Researcher: This site on a short chain dehydrogenase presents a strand edge with backbone groups to pair, beside a largely nonpolar helix face. How does a minibinder satisfy both kinds of chemistry?

The target is: MRAQRSGRIVNIGSRAGLGPDAGSSIYNASKYALEGITGALALELAPFGIQATVIEPGVFRTDFLDSSSLAQTASSITDYDDGPAGREHREWIEQNNHLQLGDPVKGAALIYEAVTTDPMPPRLPMGRDAVEVLEQRAVDDVAALAPWRERSLATAAD

The starting binder is: MPVIINAVDAGQQQTGEIDVDADTGNQLDIDLDRDEDDPDPVDREYVRWIRALYVGVAKNFAAEQGKRSVLVRNGDRVETVPV

Predicted complex (target, then binder):
């Protein structure tokens, strides 16, 4: 064990680990699992001075299995179709993809700041999309629990 | 202080990582399992983005240590990238 006293583990997750999107269930599940694994690592390694966090970038083209399948299909078509429609489709993807991916230079600077901060944040959204999903989930979860809270507590063993 | 940054592709095992010594700013390794010749353009774009992120983190550590470049290793390929 790097049981010496310090260490930082950063897993690159996704906004998809903060809230599901229809049509991306396998990708969401893998990124949800990463949130759970990283949280468990953080608890297990804390006695050894090792911290762990997950970075949650906003929506990327690769966040959608359906988009990946569509891109493969479009690529096959584009292999011999260079018409105006194909060009417009690729340009649309590039324009919108930049809006969703975020700037990796700014992302790297944020990660650097996080790993040089003590303590690291237990999770860190990156980009507006990820921040808003995290905030809205917290609000929605508390609100959804409220009408059930007392009934849920009543199931505790005495 | 070692810093390990890992990336996991959708539905796949963890395939990319960077290991940086925060005290020296030395980048130890960048290992990307994906090839730039991957026929899926979405996967290529993700790999490019992850690589840029890893290189950017290494640049931040190197700049803090007063270095002017970083070494980026991908398999047997090694290149020097300016800070």
């Amino acid at each position: 064990m790097r049981a010496q006293r310090s260490g930082r583990i950063v897993n690159i997750g996704s906004r998809a680990g903060l809230g599901p999107d229809a049509g991306s269930s396998i990708y969401n599940a893998s990124k949800y699992a990463l949130e759970g694994i990283t949280g468990a690592l953080a608890l297990e390694l804390a006695p050894f001075g090792i911290q762990a966090t997950v970075i949650e970038p906003g929506v990327f083209r690769t966040d959608f299995l359906d988009s990946s399948s569509l891109a493969q299909t479009a690529s096959s078509i584009t292999d011999y179709d260079d018409g105006p429609a194909g060009r417009e489709h690729r340009e649309w993807i590039e324009q919108n993809n930049h809006l969703q991916l975020g700037d990796p230079v700014k992302g790297a600077a944020l990660i650097y700041e996080a790993v040089t901060t003590d303590p690291m944040p237990p999770r860190l959204p990156m980009g507006r999309d990820a921040v808003e999903v995290l905030e809205q989930r917290a609000v929605d979860d508390v609100a959804a629990l409220a009408p059930w809270r007392e009934r849920s507590l009543a199931t505790a063993a005495d | 202080m070692p810093v390990i940054i890992n990336a996991v592709d959708a539905g796949q095992q963890q395939t990319g990582e960077i290991d940086v010594d925060a005290d020296t700013g030395n980048q130890l390794d960048i290992d990307l399992d994906r090839d730039e010749d991957d026929p899926d353009p979405v996967d290529r774009e993700y790999v490019r983005w992850i690589r840029a992120l890893y290189v950017g983190v290494a640049k931040n550590f190197a700049a803090e240590q007063g270095k002017r470049s970083v070494l980026v290793r991908n398999g047997d390929r090694v290149e020097t990238v300016p800070v």

Modeller: Its first strand pairs with target Arg8, Val10 and Ile12, while its helix covers the target from Pro104 to Thr116. All structures and binding outcomes here are computed, not measured. Each trial mutates the best binder so far, the reference.

Researcher: What do P2N and N60I do?

Modeller: They give an expected stronger binder, which becomes the reference. Binder Ile60 keeps target Tyr112 and adds Ala108 and Ala109, suitable partners for a nonpolar side chain. Binder Asn2 loses proline's contact with target Gly7 but preserves backbone pairing, and binder Ile50 gains target Ile12. Neither mutation can be credited alone.

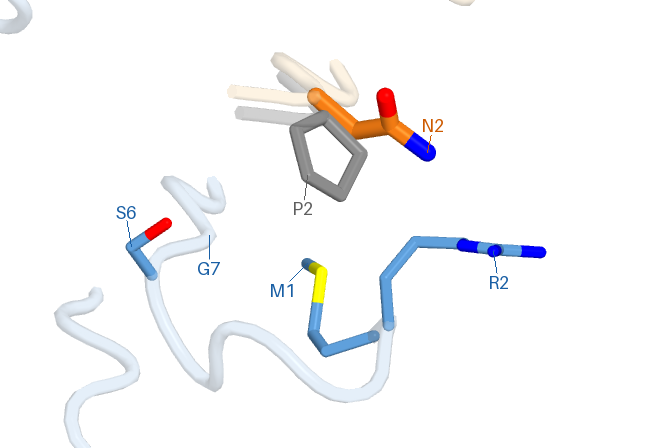
P2N near target Ser6 and Gly7, with the old side chain gray, the new one orange and target residues blue. Each close-up shows one of several predicted models, with close polar atoms joined by dashes; only those that persist from model to model count as bonds in the text.

Researcher: And N6Y, D40L and I50M?

Modeller: Predicted binding is about the same, so the reference stays. Binder Tyr6 trades a hydrogen bond to target Asn11 for packing against Ile9, keeping its backbone bonds. Binder Leu40 only grazes target Ser68, and Met50 meets target Ile12 as isoleucine does.

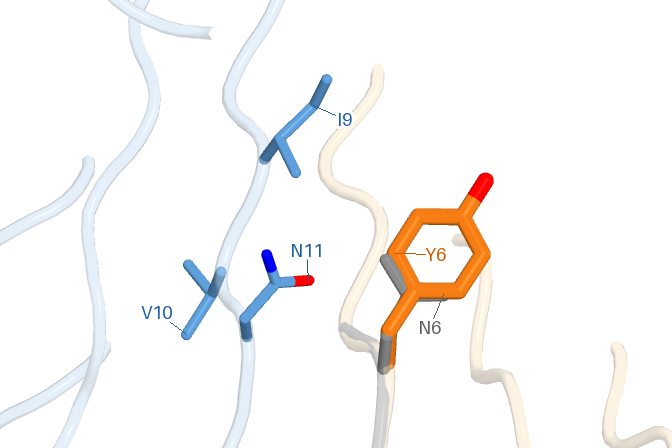
N6Y beside target Ile9, Val10 and Asn11.

Researcher: What about W49Y, I60A and E64H?

Modeller: The expected binding hardly changes. Binder Tyr49 keeps target Pro57 and Pro104 and adds Phe60, but loses tryptophan's other packing and its hydrogen bonds. Binder Leu53 picks up target Met126, perhaps compensating. Binder Ala60 retains only target Tyr112, which position 64 still just brushes.

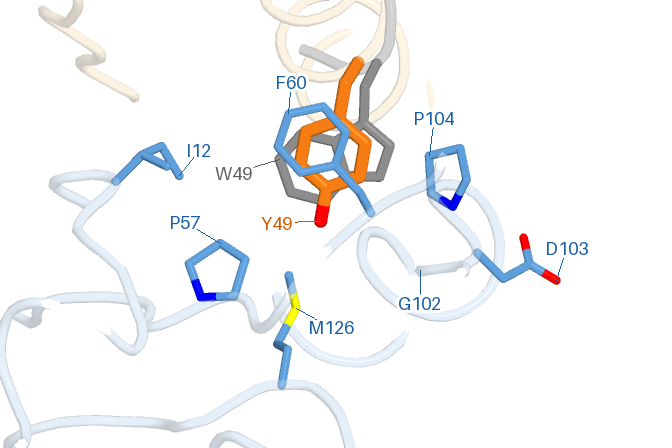
W49Y among target Pro57, Phe60, Pro104 and Met126.

Researcher: How do N6D, E45D and A52M fare?

Modeller: They make a comparable binder in the prediction. Binder Asp6 loses the bond to target Asn11 while its backbone stays paired. The shorter Asp45 withdraws from packing against target Leu101, and Met52 preserves alanine's contact with target Pro104.

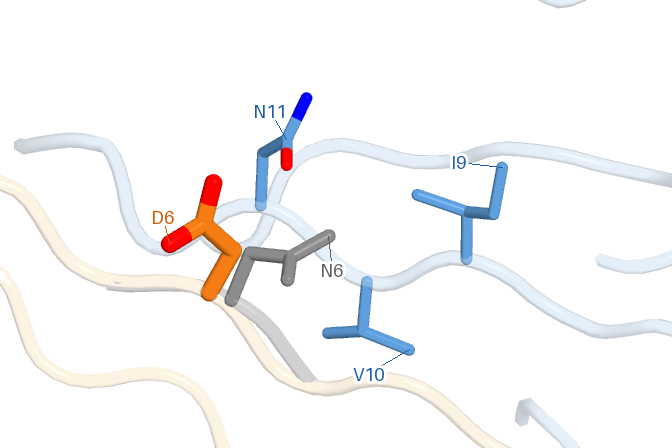
N6D beside target Ile9, Val10 and Asn11.

Researcher: What follows from V3Q, V8D and W49F?

Modeller: A far weaker binder is expected, in a shifted pose. Binder Phe49 lacks the ring NH that bonds to the target backbone, and loses target Leu101, Pro104 and Met126. Binder Asp8 loses the backbone bond to target Lys31. Although Gln3 gains a bond to target Val115, pairing at binder position 2 breaks. Strand and helix may both contribute to the loss.

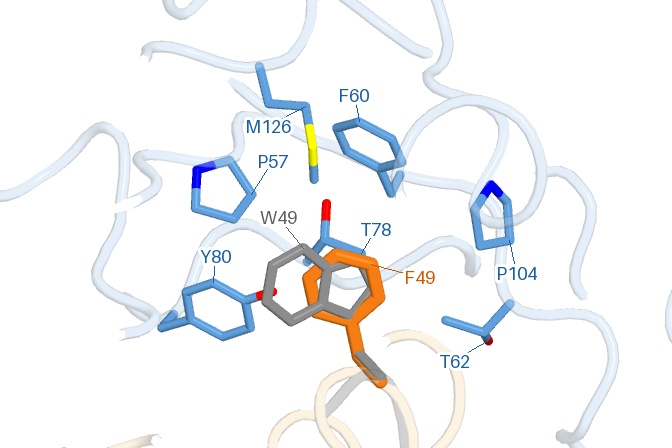
W49F near target Pro57, Phe60 and Thr62, with the old binder laid onto the new pose.

Researcher: And A7E, V57E and I60V?

Modeller: This is predicted to be a far weaker binder, with no reliable placement. In the reference, Ala7 meets target Ile12, Val57 meets target Ala108 and Ile111, and Ile60 lies along the same target helix. Burying glutamates against nonpolar groups plausibly costs more than trimming isoleucine to valine.

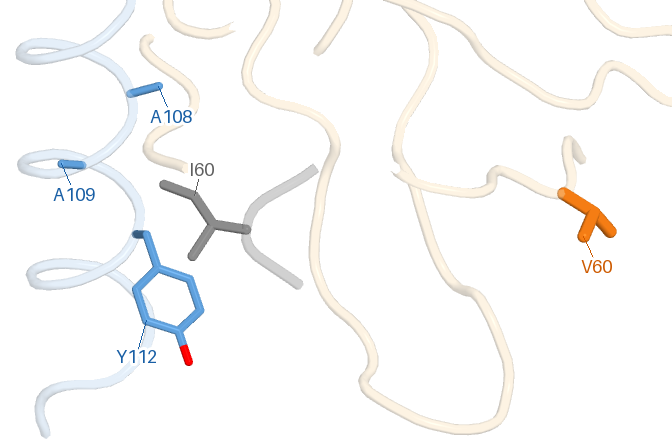
I60V near target Ala108, Ala109 and Tyr112, with the variant laid onto the earlier pose.

Researcher: What about V42L, I50R and G56S?

Modeller: Expect a weaker binder. Arg50 gives up isoleucine's contact with target Ile12, while Leu42 and Ser56 make only glancing contacts from positions that contribute little in the reference. Binder Trp49 also loses its bond to target Leu101, and Phe61 leaves target Thr116, suggesting a less well seated helix.

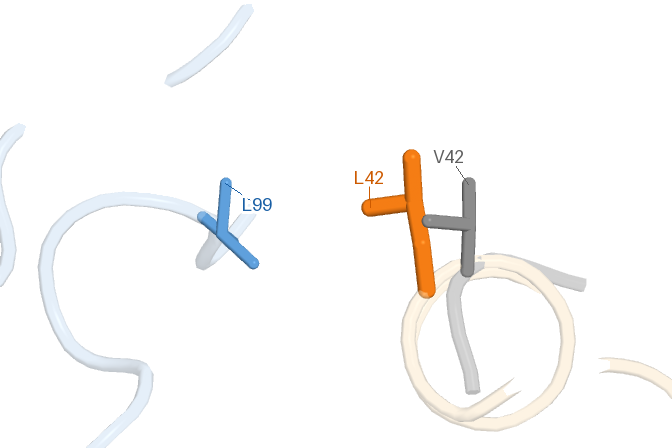
V42L near target Leu99, with the old binder laid onto the new pose.

Researcher: What do M1W and N6Q change?

Modeller: Little, in predicted binding. Binder Trp1 rests against target Arg8 as methionine does, and Gln6, another amide, keeps the bond to target Asn11.

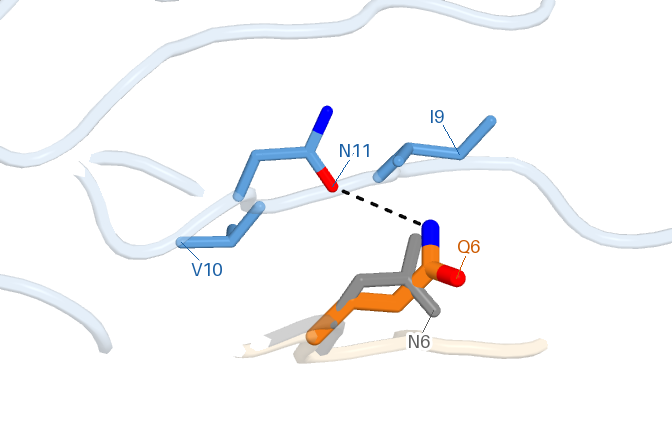
N6Q beside target Ile9, Val10 and Asn11.

Researcher: And N2Y, V57M and E64Y?

Modeller: The expectation is a far weaker binder, too uncertainly placed to read contacts from. Methionine may crowd valine's spot against target Ala108 and Ile111. However, the tyrosines replace a paired strand residue and a glutamate skimming target Tyr112, and either could contribute.

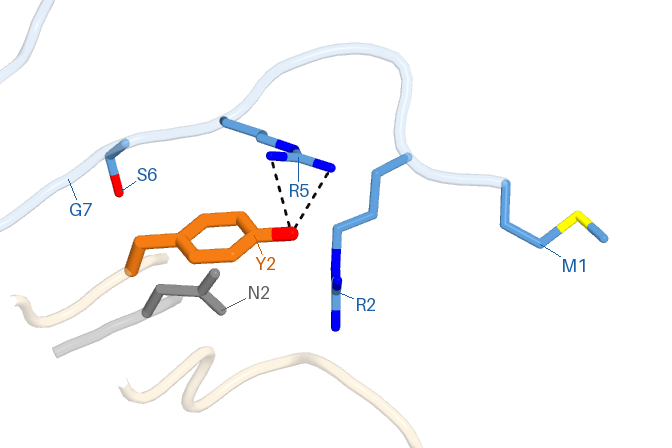
N2Y near target Arg5, Ser6 and Gly7.

Researcher: How about N2R, D43M and I60N?

Modeller: This is expected to be a stronger binder, and it becomes the reference. Binder Arg2 keeps the backbone bond to target Arg8, against which binder Val3 now packs. Position 43 still has no steady contact, the restored Asn60 retains only target Tyr112, and Ile50 leaves target Ile12. These contacts do not readily explain the gain.

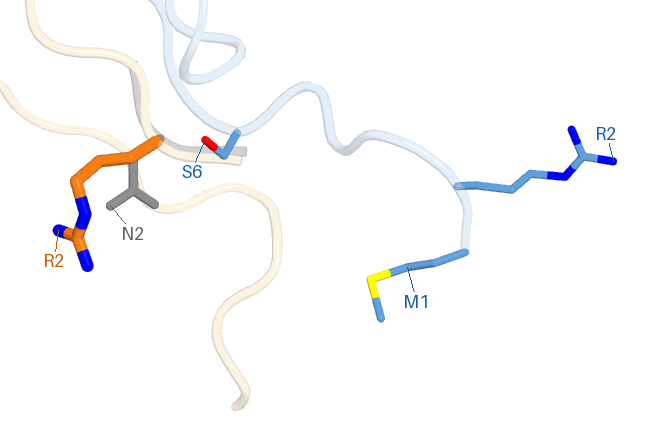
N2R near target Met1, Arg2 and Ser6.

Researcher: What happens with N6Y and Y46V?

Modeller: A weaker binder is predicted, and the pose moves. Binder Tyr6 again trades target Asn11 for Ile9, while Val46 loses tyrosine's contact with target Phe60. Since N6Y is tolerated in an earlier combination, the lost aromatic packing is the likelier cause.

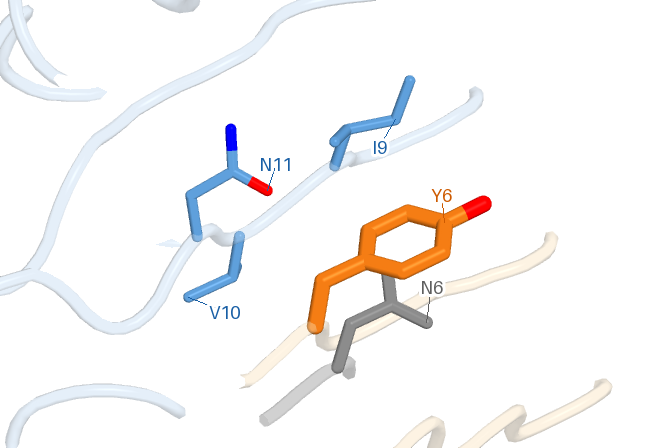
N6Y beside target Ile9, Val10 and Asn11.

Researcher: And V3R, I4E and A7E?

Modeller: They yield an expected far weaker binder, without a trustworthy pose. In the reference, Val3 contacts target Arg8 and Val115, Ile4 pairs with the target backbone, and Ala7 meets target Ile12. Charges along this strand probably disrupt its close, water-excluding fit.

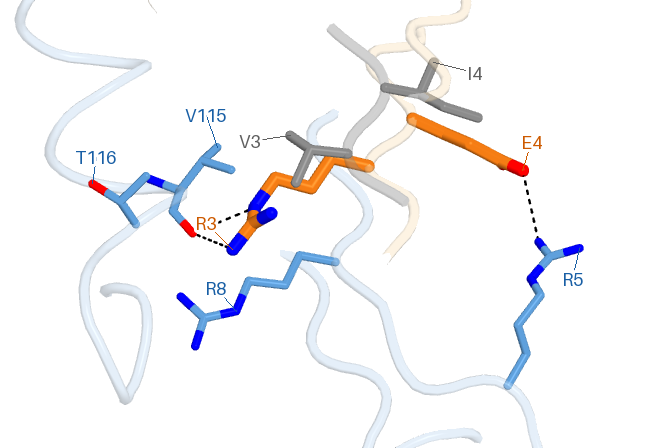
I4E and V3R near target Arg5, Arg8, Val115 and Thr116.

Researcher: What about R2K and E64R?

Modeller: Neither stronger nor weaker binding is expected. Binder Lys2 keeps both the charge and the backbone bond to target Arg8. Position 64 still only skims target Tyr112, which may explain its tolerance of charge reversal.

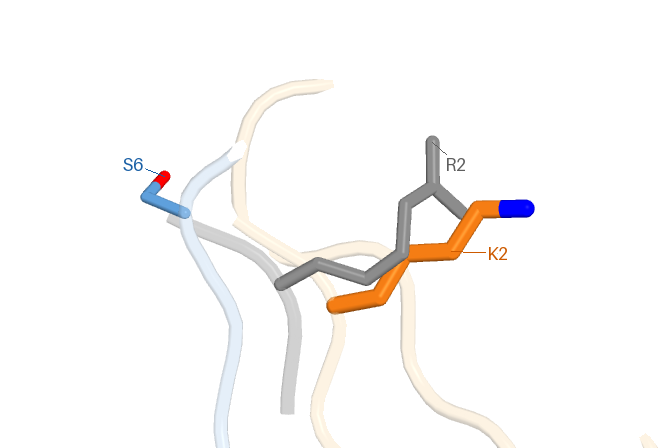
R2K near target Ser6.

Researcher: How do Y46F and V57W fare?

Modeller: The variant is modelled as a far weaker binder, and its placement is unresolved. Phe46 retains a ring that could meet target Phe60, so suspicion falls on fitting bulky tryptophan into valine's space against target Ala108 and Ile111.

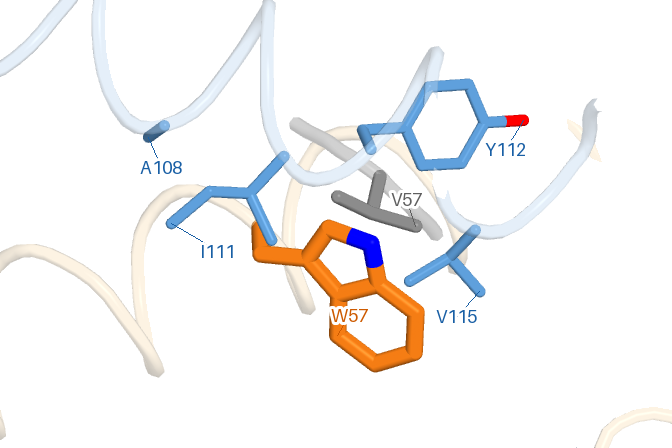
V57W near target Ala108, Ile111, Tyr112 and Val115.

Researcher: And V3L with E45D?

Modeller: Expected binding stays level. Binder Leu3 preserves valine's packing with target Arg8 and Val115. Asp45 loses glutamate's salt bridge to target Arg61, suggesting that the bridge is dispensable.

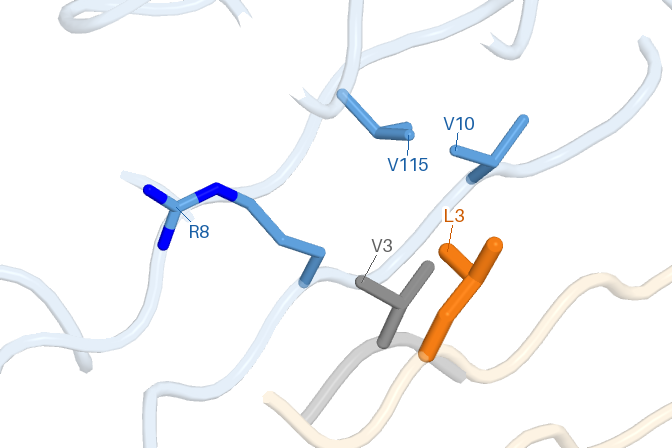
V3L among target Arg8, Val10 and Val115.

Researcher: What do M1T and I5M do?

Modeller: They give a similar binder by prediction. Thr1 replaces methionine's packing with a hydrogen bond to target Ser6. Binder Met5 loses target Ile12 and only grazes Val10. Binder Val3 leaves target Arg8, and binder Asp9 loses its salt bridge to target Lys31. The contacts do not explain why this costs so little.

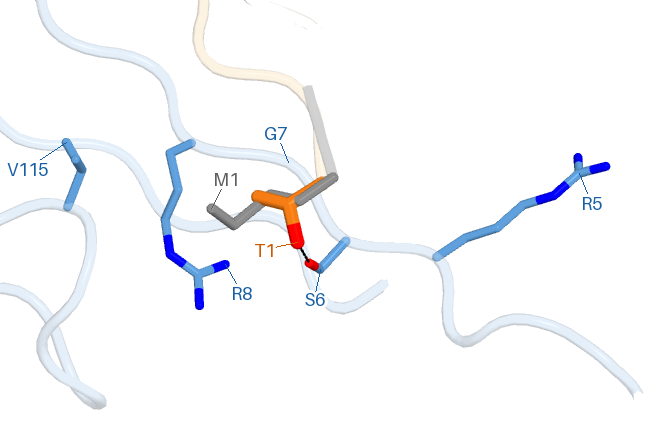
M1T near target Ser6, Gly7 and Arg8.

Researcher: Which design is best overall?

Modeller: The one from the N2R, D43M and I60N trial, expected to be a far stronger binder than the start. Its net mutations are P2R and D43M: MRVIINAVDAGQQQTGEIDVDADTGNQLDIDLDRDEDDPDPVMREYVRWIRALYVGVAKNFAAEQGKRSVLVRNGDRVETVPV

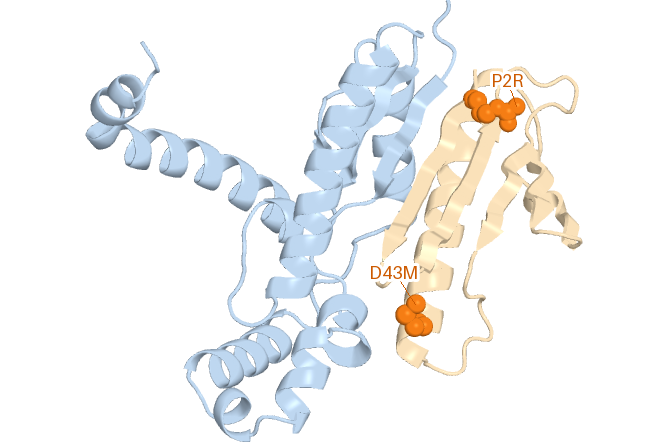
The final complex, with the target pale blue, the binder pale orange and the side chains changed by P2R and D43M as orange spheres.

Researcher: So what does this target want?

Modeller: The predictions favor a binder strand paired through positions 2, 4 and 6, with nonpolar side chains at 3 and 4 and a small one at 7. Arginine or lysine suits position 2, and position 6 accepts varied side chains.

On the binder helix, they favor an aromatic at 46, tryptophan or tyrosine at 49, and compact Val57, flanked by the nonpolar Leu53 and Phe61, which are never varied. Position 60 need not be hydrophobic. They argue against charges at binder positions 3, 4, 7, 8 and 50, and against bulk or charge at 57, though these remain inferences from combined mutations.